A phenylalanine, in a loop just beyond a short helix, marked the binding site on the target, a lipocalin/cytosolic fatty-acid binding domain-containing protein from oysters (Ostreidae).

Target sequence: MEEIKSKFEGNWECIKKENVEGFLEALGINVIKRKAAAQFNPKLLISVGNGCVKVVRKMPIKEITNEFKLDDEIDVNDDDHKYKAKLTYSDGKMTLCLRAVDGKSKDNTIVREIEGDNLVQTATCNGVTAKTTFKKC

Starting minibinder, 73 residues: SVQKRLVRLGLEFFYNFPVKDEFADKFSEVPEDAEKLGKFLLDMIQYNYDNSTNEQYKKFYLEYLKRVKEIMQ

Here is the predicted structure of the unmutated complex.
Amino acid sequence: MEEIKSKFEGNWECIKKENVEGFLEALGINVIKRKAAAQFNPKLLISVGNGCVKVVRKMPIKEITNEFKLDDEIDVNDDDHKYKAKLTYSDGKMTLCLRAVDGKSKDNTIVREIEGDNLVQTATCNGVTAKTTFKKC
Amino acid sequence: SVQKRLVRLGLEFFYNFPVKDEFADKFSEVPEDAEKLGKFLLDMIQYNYDNSTNEQYKKFYLEYLKRVKEIMQ
Repeated sequence: MEEIKSKFEGNWECIKKENVEGFLEALGINVIKRKAAAQFNPKLLISVGNGCVKVVRKMPIKEITNEFKLDDEIDVNDDDHKYKAKLTYSDGKMTLCLRAVDGKSKDNTIVREIEGDNLVQTATCNGVTAKTTFKKC
Repeated sequence: SVQKRLVRLGLEFFYNFPVKDEFADKFSEVPEDAEKLGKFLLDMIQYNYDNSTNEQYKKFYLEYLKRVKEIMQ
């Protein structure tokens, strides 16, 4: 928890996106929603406290907040996509495993790590990977 | 241009809110006519308003209806 706080805590703004449309296509996301996601840049607000990692994805109009205890499985509802989610931390990598439970969504994994001064997020579904780079703001 | 502003607004709406796939599919097929696009967006947002039980989302939908109408003036 202390290492996660020292490395990941803060406000992060997106500066680069790679293959986001390909990853969303692998997830089965509608083509227009994929194009919208390619056009808009989210922010990540990460805080650590009370044994939890709180991740806020800030979008132009709304925010999505999830709180994780390491190794605990929680329910996540992301725009009507329902998952069992588990956050783990090892070797400087914060890994979120999302197991689909709604019969229509697909399993995916999100890895966050620090490279230099940047937070690098790698999202993988069925072998298709998107990479998003954030700088601290 | 009015048409370009309406496209931008539509993409923003799709990014932030749940949208029935039927509307999303039609959005990619909408002709470049700004009036037709504006009417489509009004119908789509109204559908979301009429079918939402989330009061905060309903307030957002009313704001988007207003924004579309203002762009079409």

All structures and binding effects here were predictions, and experiments might show something different.

The target's Phe40 lay between a helix carrying Ile32, Lys33 and Ala36 and a loop running from Met59 to Lys62. Each design was built on, and compared with, the best one so far, called the incumbent.

## Design 1: R8Q and S28W

The binder's Arg8, in helix 1, grazed the target's Gln39 and Phe40, while Ser28, in helix 2, rested on target Ile32. Introducing R8Q and S28W decreased the predicted affinity, and the incumbent stayed. No reliable bound structure emerged. Tryptophan may have crowded Ile32, but its effect was not isolated.

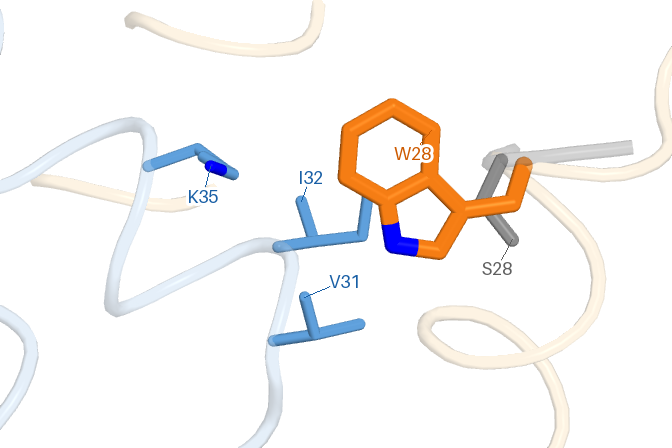
S28W beside target Val31, Ile32 and Lys35, with the old side chain gray, the new one orange and the target's residues blue. Each close-up shows one of several predicted models, with close polar atoms joined by dashes; some don't hold up in repeat predictions, and the text doesn't count them.

## Design 2: N16F and F27V

Binder Asn16, in helix 1, lay against target Ile61 and hydrogen-bonded to its backbone, while its own backbone bonded to target Lys62. Phe27, in helix 2, touched target Ile32. With N16F and F27V, the design was predicted to bind more loosely and was dropped. Its placement was uncertain. Losing asparagine's side-chain hydrogen bond or the ring against Ile32 could have been responsible.

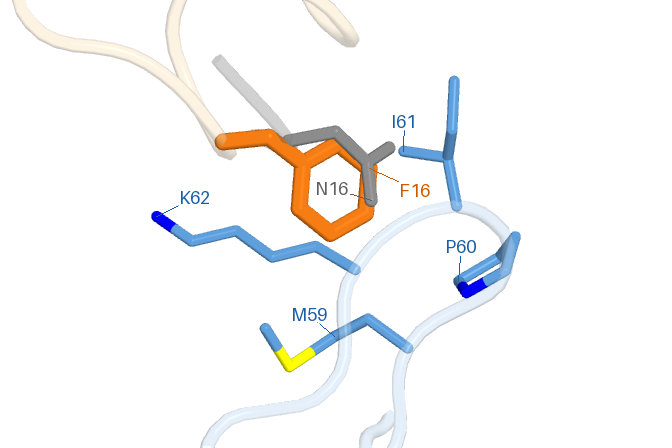
N16F beside target Met59, Pro60, Ile61 and Lys62.

## Design 3: A24G

Ala24, in the binder's helix 2, only brushed target Asn30 and Ile32. A24G seemed binding-neutral in the prediction and was not kept. Glycine remained peripheral. The backbones of binder Phe14 and Phe17 gained hydrogen bonds to target Lys33, and that of Val19 to Asn30, while binder Glu12, Asp25 and Phe27 lost contact with target Phe40, Asn30 and Ile32, respectively. The changes may have cancelled out.

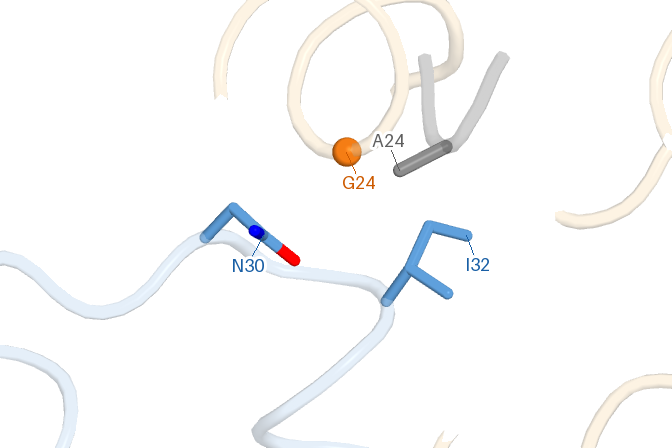
A24G beside target Asn30 and Ile32.

## Design 4: L11F and F60V

Binder Leu11, in helix 1, sat on target Ala36, and Phe60, in helix 4, on target Ile61. As far as predicted binding went, L11F with F60V was detrimental, so neither was kept. The complex could not be modelled with confidence. Extra bulk near Ala36 and reduced cover for Ile61 were both plausible causes.

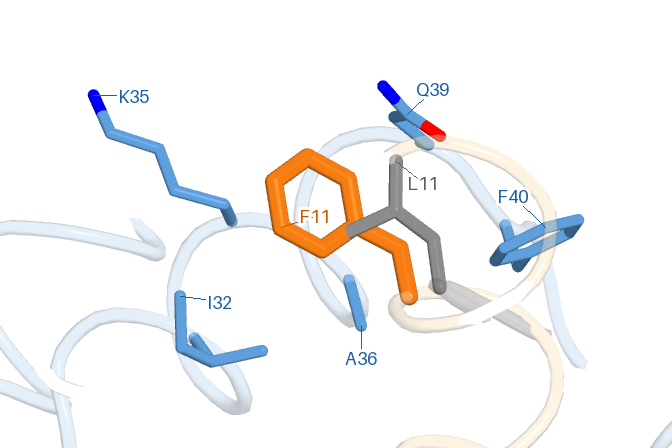
L11F among target Ile32, Lys35, Ala36, Gln39 and Phe40.

## Design 5: V19D

Val19, in the loop after the binder's first helix, made glancing contact with target Lys33. Introducing V19D lowered the computed affinity, and valine stayed. An aspartate near a lysine might have formed a salt bridge, but there was no dependable structure to inspect, and valine's faint contact did not explain the loss.

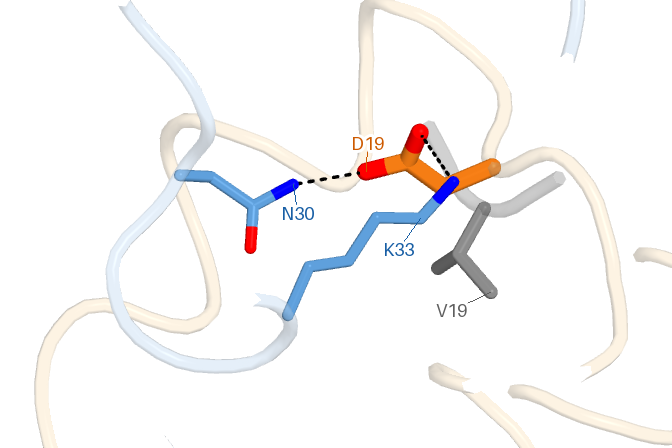
V19D beside target Asn30 and Lys33.

## Design 6: R8K and Y57G

Binder Arg8 skimmed target Gln39 and Phe40, while Tyr57, in helix 4, hydrogen-bonded to target Lys62. The design carrying R8K and Y57G was modelled as a looser binder and set aside. Its docking was unresolved. Lysine preserved the charge, whereas glycine removed a hydrogen-bonding side chain and tends to destabilize helices, making Y57G the likelier, though unproven, cause.

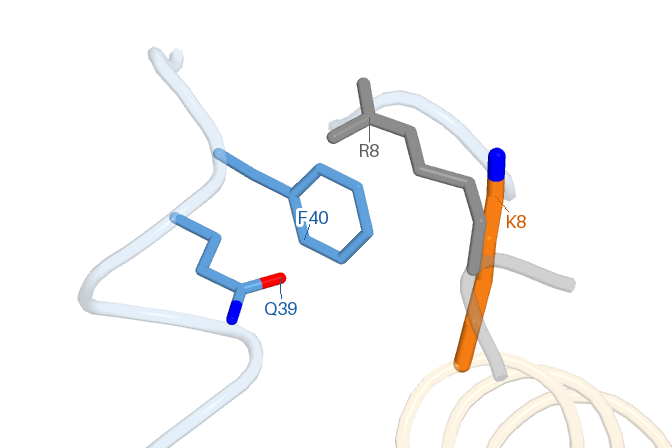
R8K beside target Gln39 and Phe40.

## Design 7: E12W and N16F

In the binder's helix 1, Glu12 leaned on target Phe40, and Asn16 bonded to target Ile61 and Lys62. E12W with N16F seemed to hurt predicted binding, and the incumbent held. No trustworthy arrangement was found. Both designs containing N16F had now lost ground, suggesting that position 16 needed a polar group, although neither tested it alone.

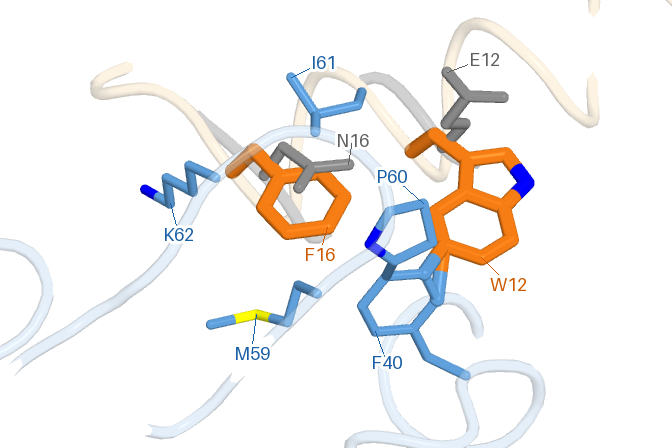
N16F and E12W beside target Phe40 and Met59 through Lys62.

## Design 8: F27A

Binder Phe27 joined Phe14 and Ser28 around the target's Ile32. For predicted binding, F27A was detrimental, and phenylalanine was retained. The new contacts could not be established, but this single substitution suggested that the large ring mattered, either to shield Ile32 from water or to support the binder's fold. That also fitted the earlier loss involving valine here.

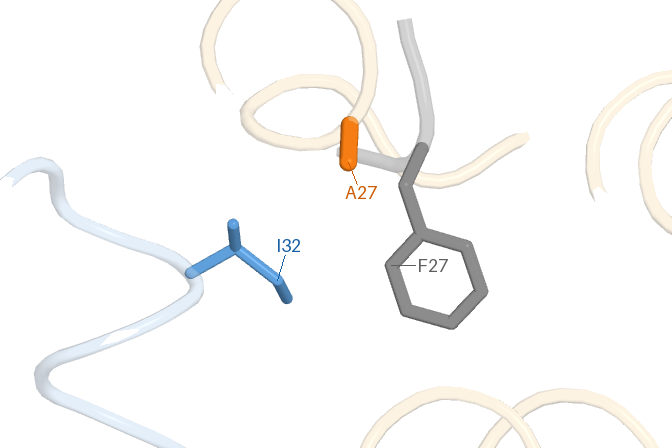
F27A beside target Ile32.

## Design 9: F14W and Y15K

In the binder's helix 1, Phe14 touched target Ile32, and Tyr15 nestled among target Ala36, Ala37, Phe40, Met59 and Pro60. Introducing F14W and Y15K reduced the expected affinity, and both were discarded. The binder had no well-defined position. Burying lysine's charge in a nonpolar patch was probably costly, though the larger tryptophan could have contributed.

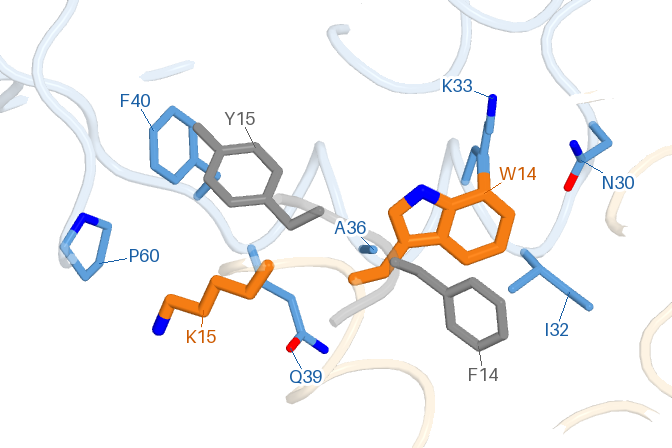
Y15K and F14W near target Ile32, Lys33, Ala36, Phe40 and Pro60.

## Design 10: P18D and F60Y

The binder's loop residue Pro18 scarcely reached target Asp79, and its Phe60 rested on target Ile61. With P18D and F60Y, the design was predicted to bind more tightly and became the incumbent.

Asp18 formed a salt bridge with target Lys33 and lay against Asp79, hydrogen-bonding to it through the binder's backbone, despite the nearby negative charges of target Asp79 and Asp80. Tyr60 covered Lys62 as well as Ile61. Binder Glu12 gained contact with target Pro60, while Asp25 lost its bond to target Asn30. Either substitution, or both, could have supplied the gain.

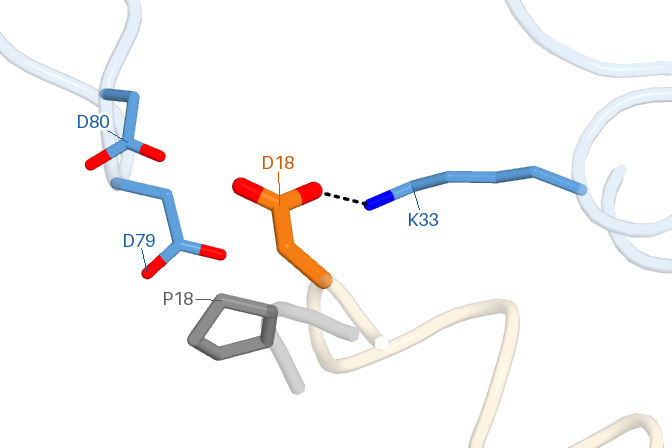
P18D beside target Lys33, Asp79 and Asp80.

## Design 11: L11M and L65E

Binder Leu11 now touched target Ala36 and Phe40, whereas Leu65, in helix 4, had no lasting target contact. L11M with L65E seemed to help computed binding, and both were carried forward.

Met11 lay along target Lys35, Ala36 and Gln39, and Glu65 stayed off the interface. Binder Asp18 gained a hydrogen bond to target His81, and Asp25 recovered its bond to target Asn30. Flexible methionine may have fitted the helix surface better, but an indirect effect of Glu65 remained possible.

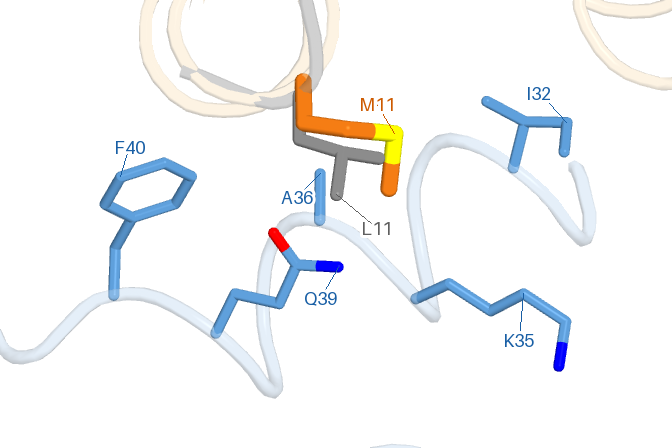
L11M among target Ile32, Lys35, Ala36, Gln39 and Phe40.

## Design 12: D18A and Y60I

In the incumbent, Asp18 hydrogen-bonded with target Asp79, Asp80 and His81, while Tyr60 lay across target Ile61 and Lys62. In terms of predicted binding, D18A with Y60I was strongly detrimental, and the pair was rejected. No convincing complex resulted. Alanine could not make aspartate's side-chain bonds and isoleucine lacked tyrosine's broad ring, so either might have weakened the interface.

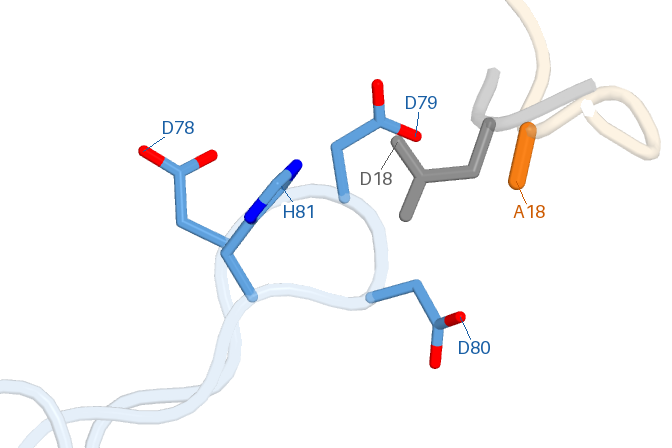
D18A beside target Asp78, Asp79, Asp80 and His81.

## Design 13: R8Q and Y15E

Binder Arg8 now rested on target Phe40, and Tyr15 still filled the nonpolar patch beside it. Introducing R8Q and Y15E sharply decreased the predicted affinity, leaving the incumbent in place.

Gln8 hydrogen-bonded to target Gln39. Glu15 bonded to the backbone of target Ala37 and kept tyrosine's contacts except Ala36, while binder Asn16 gained a bond to the backbone of target Lys62. These bonds probably could not repay the cost of burying a charge, echoing Y15K, although R8Q had also appeared in an earlier loss.

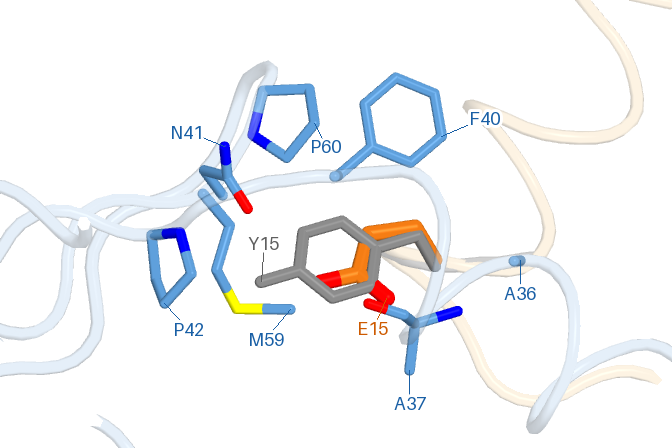
Y15E among target Ala36, Ala37, Phe40, Met59 and Pro60.

## Design 14: M11V and A24L

Binder Met11 contacted target Lys35, Ala36 and Gln39, while Ala24 grazed target Asn30, Ile32 and Lys33. With M11V and A24L, the design was expected to bind far more loosely and was abandoned. Its bound geometry was unclear. Short, branched valine may have lacked methionine's reach, or leucine may have crowded the target's helix.

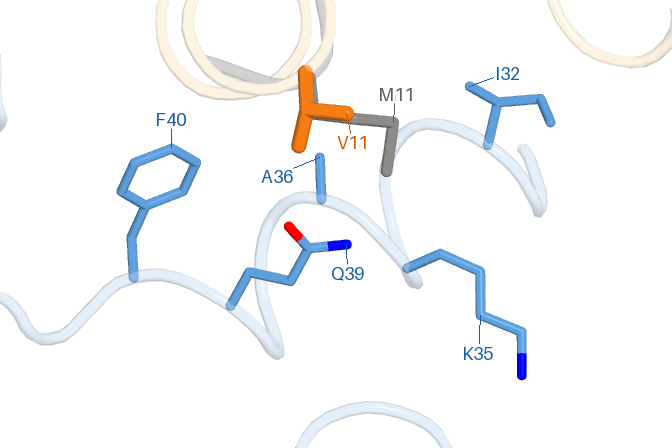
M11V among target Ile32, Lys35, Ala36, Gln39 and Phe40.

## Design 15: Y60H

The binder's Tyr60 spanned target Ile61 and Lys62. Y60H appeared to hurt modelled binding, so tyrosine stayed. Histidine touched only Ile61. Binder Glu12 also lost target Pro60, and Asp18 lost its bonds to target Asp80 and His81. A smaller, more polar ring probably supported this target loop less well, consistent with the losses involving valine and isoleucine here.

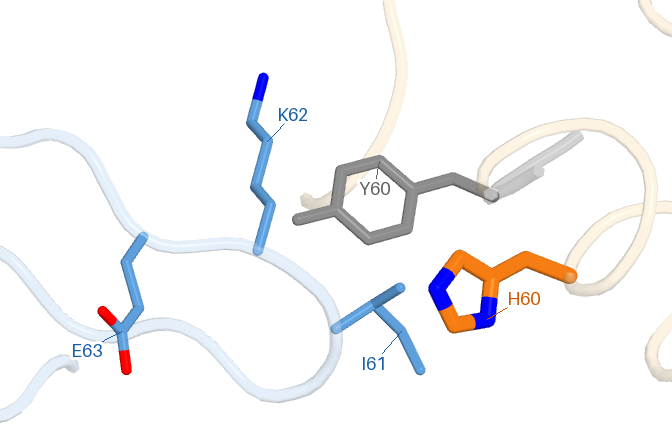
Y60H beside target Ile61, Lys62 and Glu63.

## Design 16: N16Q

Binder Asn16 still lay against target Ile61 and hydrogen-bonded to it and to Lys62. As far as predicted binding went, N16Q was highly beneficial, and this design became the incumbent.

Gln16 bonded to the backbones of both Ile61 and Lys62 and settled against target Met59, Pro60 and Lys62. Binder Phe14 gained a backbone bond to target Lys33, Phe17 shifted from Ile61 to Lys62, and Tyr57 also leaned on Lys62, while Asp25 released target Asn30. The extra methylene apparently let the amide reach further along the loop while keeping the hydrogen bonding that phenylalanine lacked.

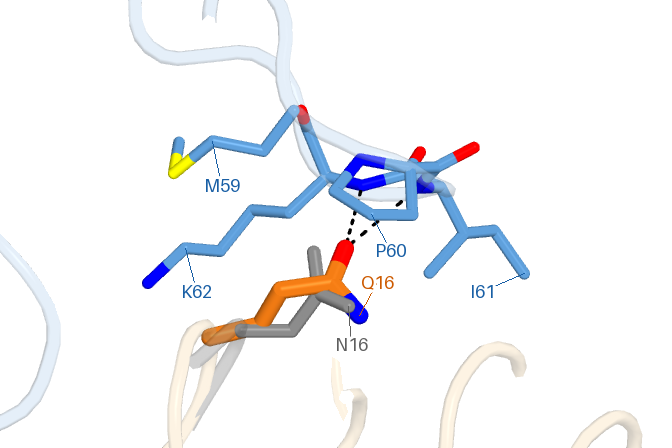
N16Q beside target Met59, Pro60, Ile61 and Lys62.

## What the target wanted

Design 16 was the best overall, combining L11M, N16Q, P18D, F60Y and L65E. It was predicted to bind far better than the start, with a confidently modelled interface.

Final sequence: SVQKRLVRLGMEFFYQFDVKDEFADKFSEVPEDAEKLGKFLLDMIQYNYDNSTNEQYKKYYLEYEKRVKEIMQ

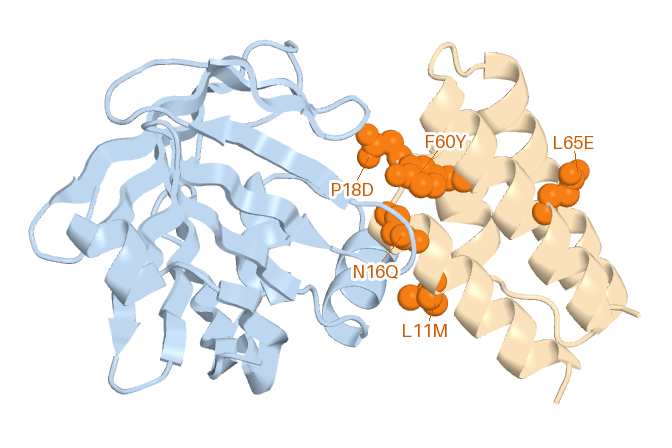
The whole final complex, with the target pale blue, the binder pale orange and the substituted side chains as orange spheres.

The predictions favored nonpolar packing combined with well-placed hydrogen bonds. Single substitutions gave the clearest support to glutamine at binder position 16, reaching the backbone of target Ile61 and Lys62; a large aromatic such as tyrosine at 60, covering the same loop; and phenylalanine at 27, against target Ile32. Paired substitutions more tentatively favored tyrosine at 15 in the patch by target Phe40, methionine at 11 along the target's helix, aspartate at 18 between target Lys33 and His81, and tyrosine at 57 by target Lys62.

They argued against shrinking binder position 27 or 60 and against aspartate at 19. With less certainty, they also disfavored charge at 15, an aromatic ring at 16, valine or phenylalanine at 11, and added bulk at 24 or 28.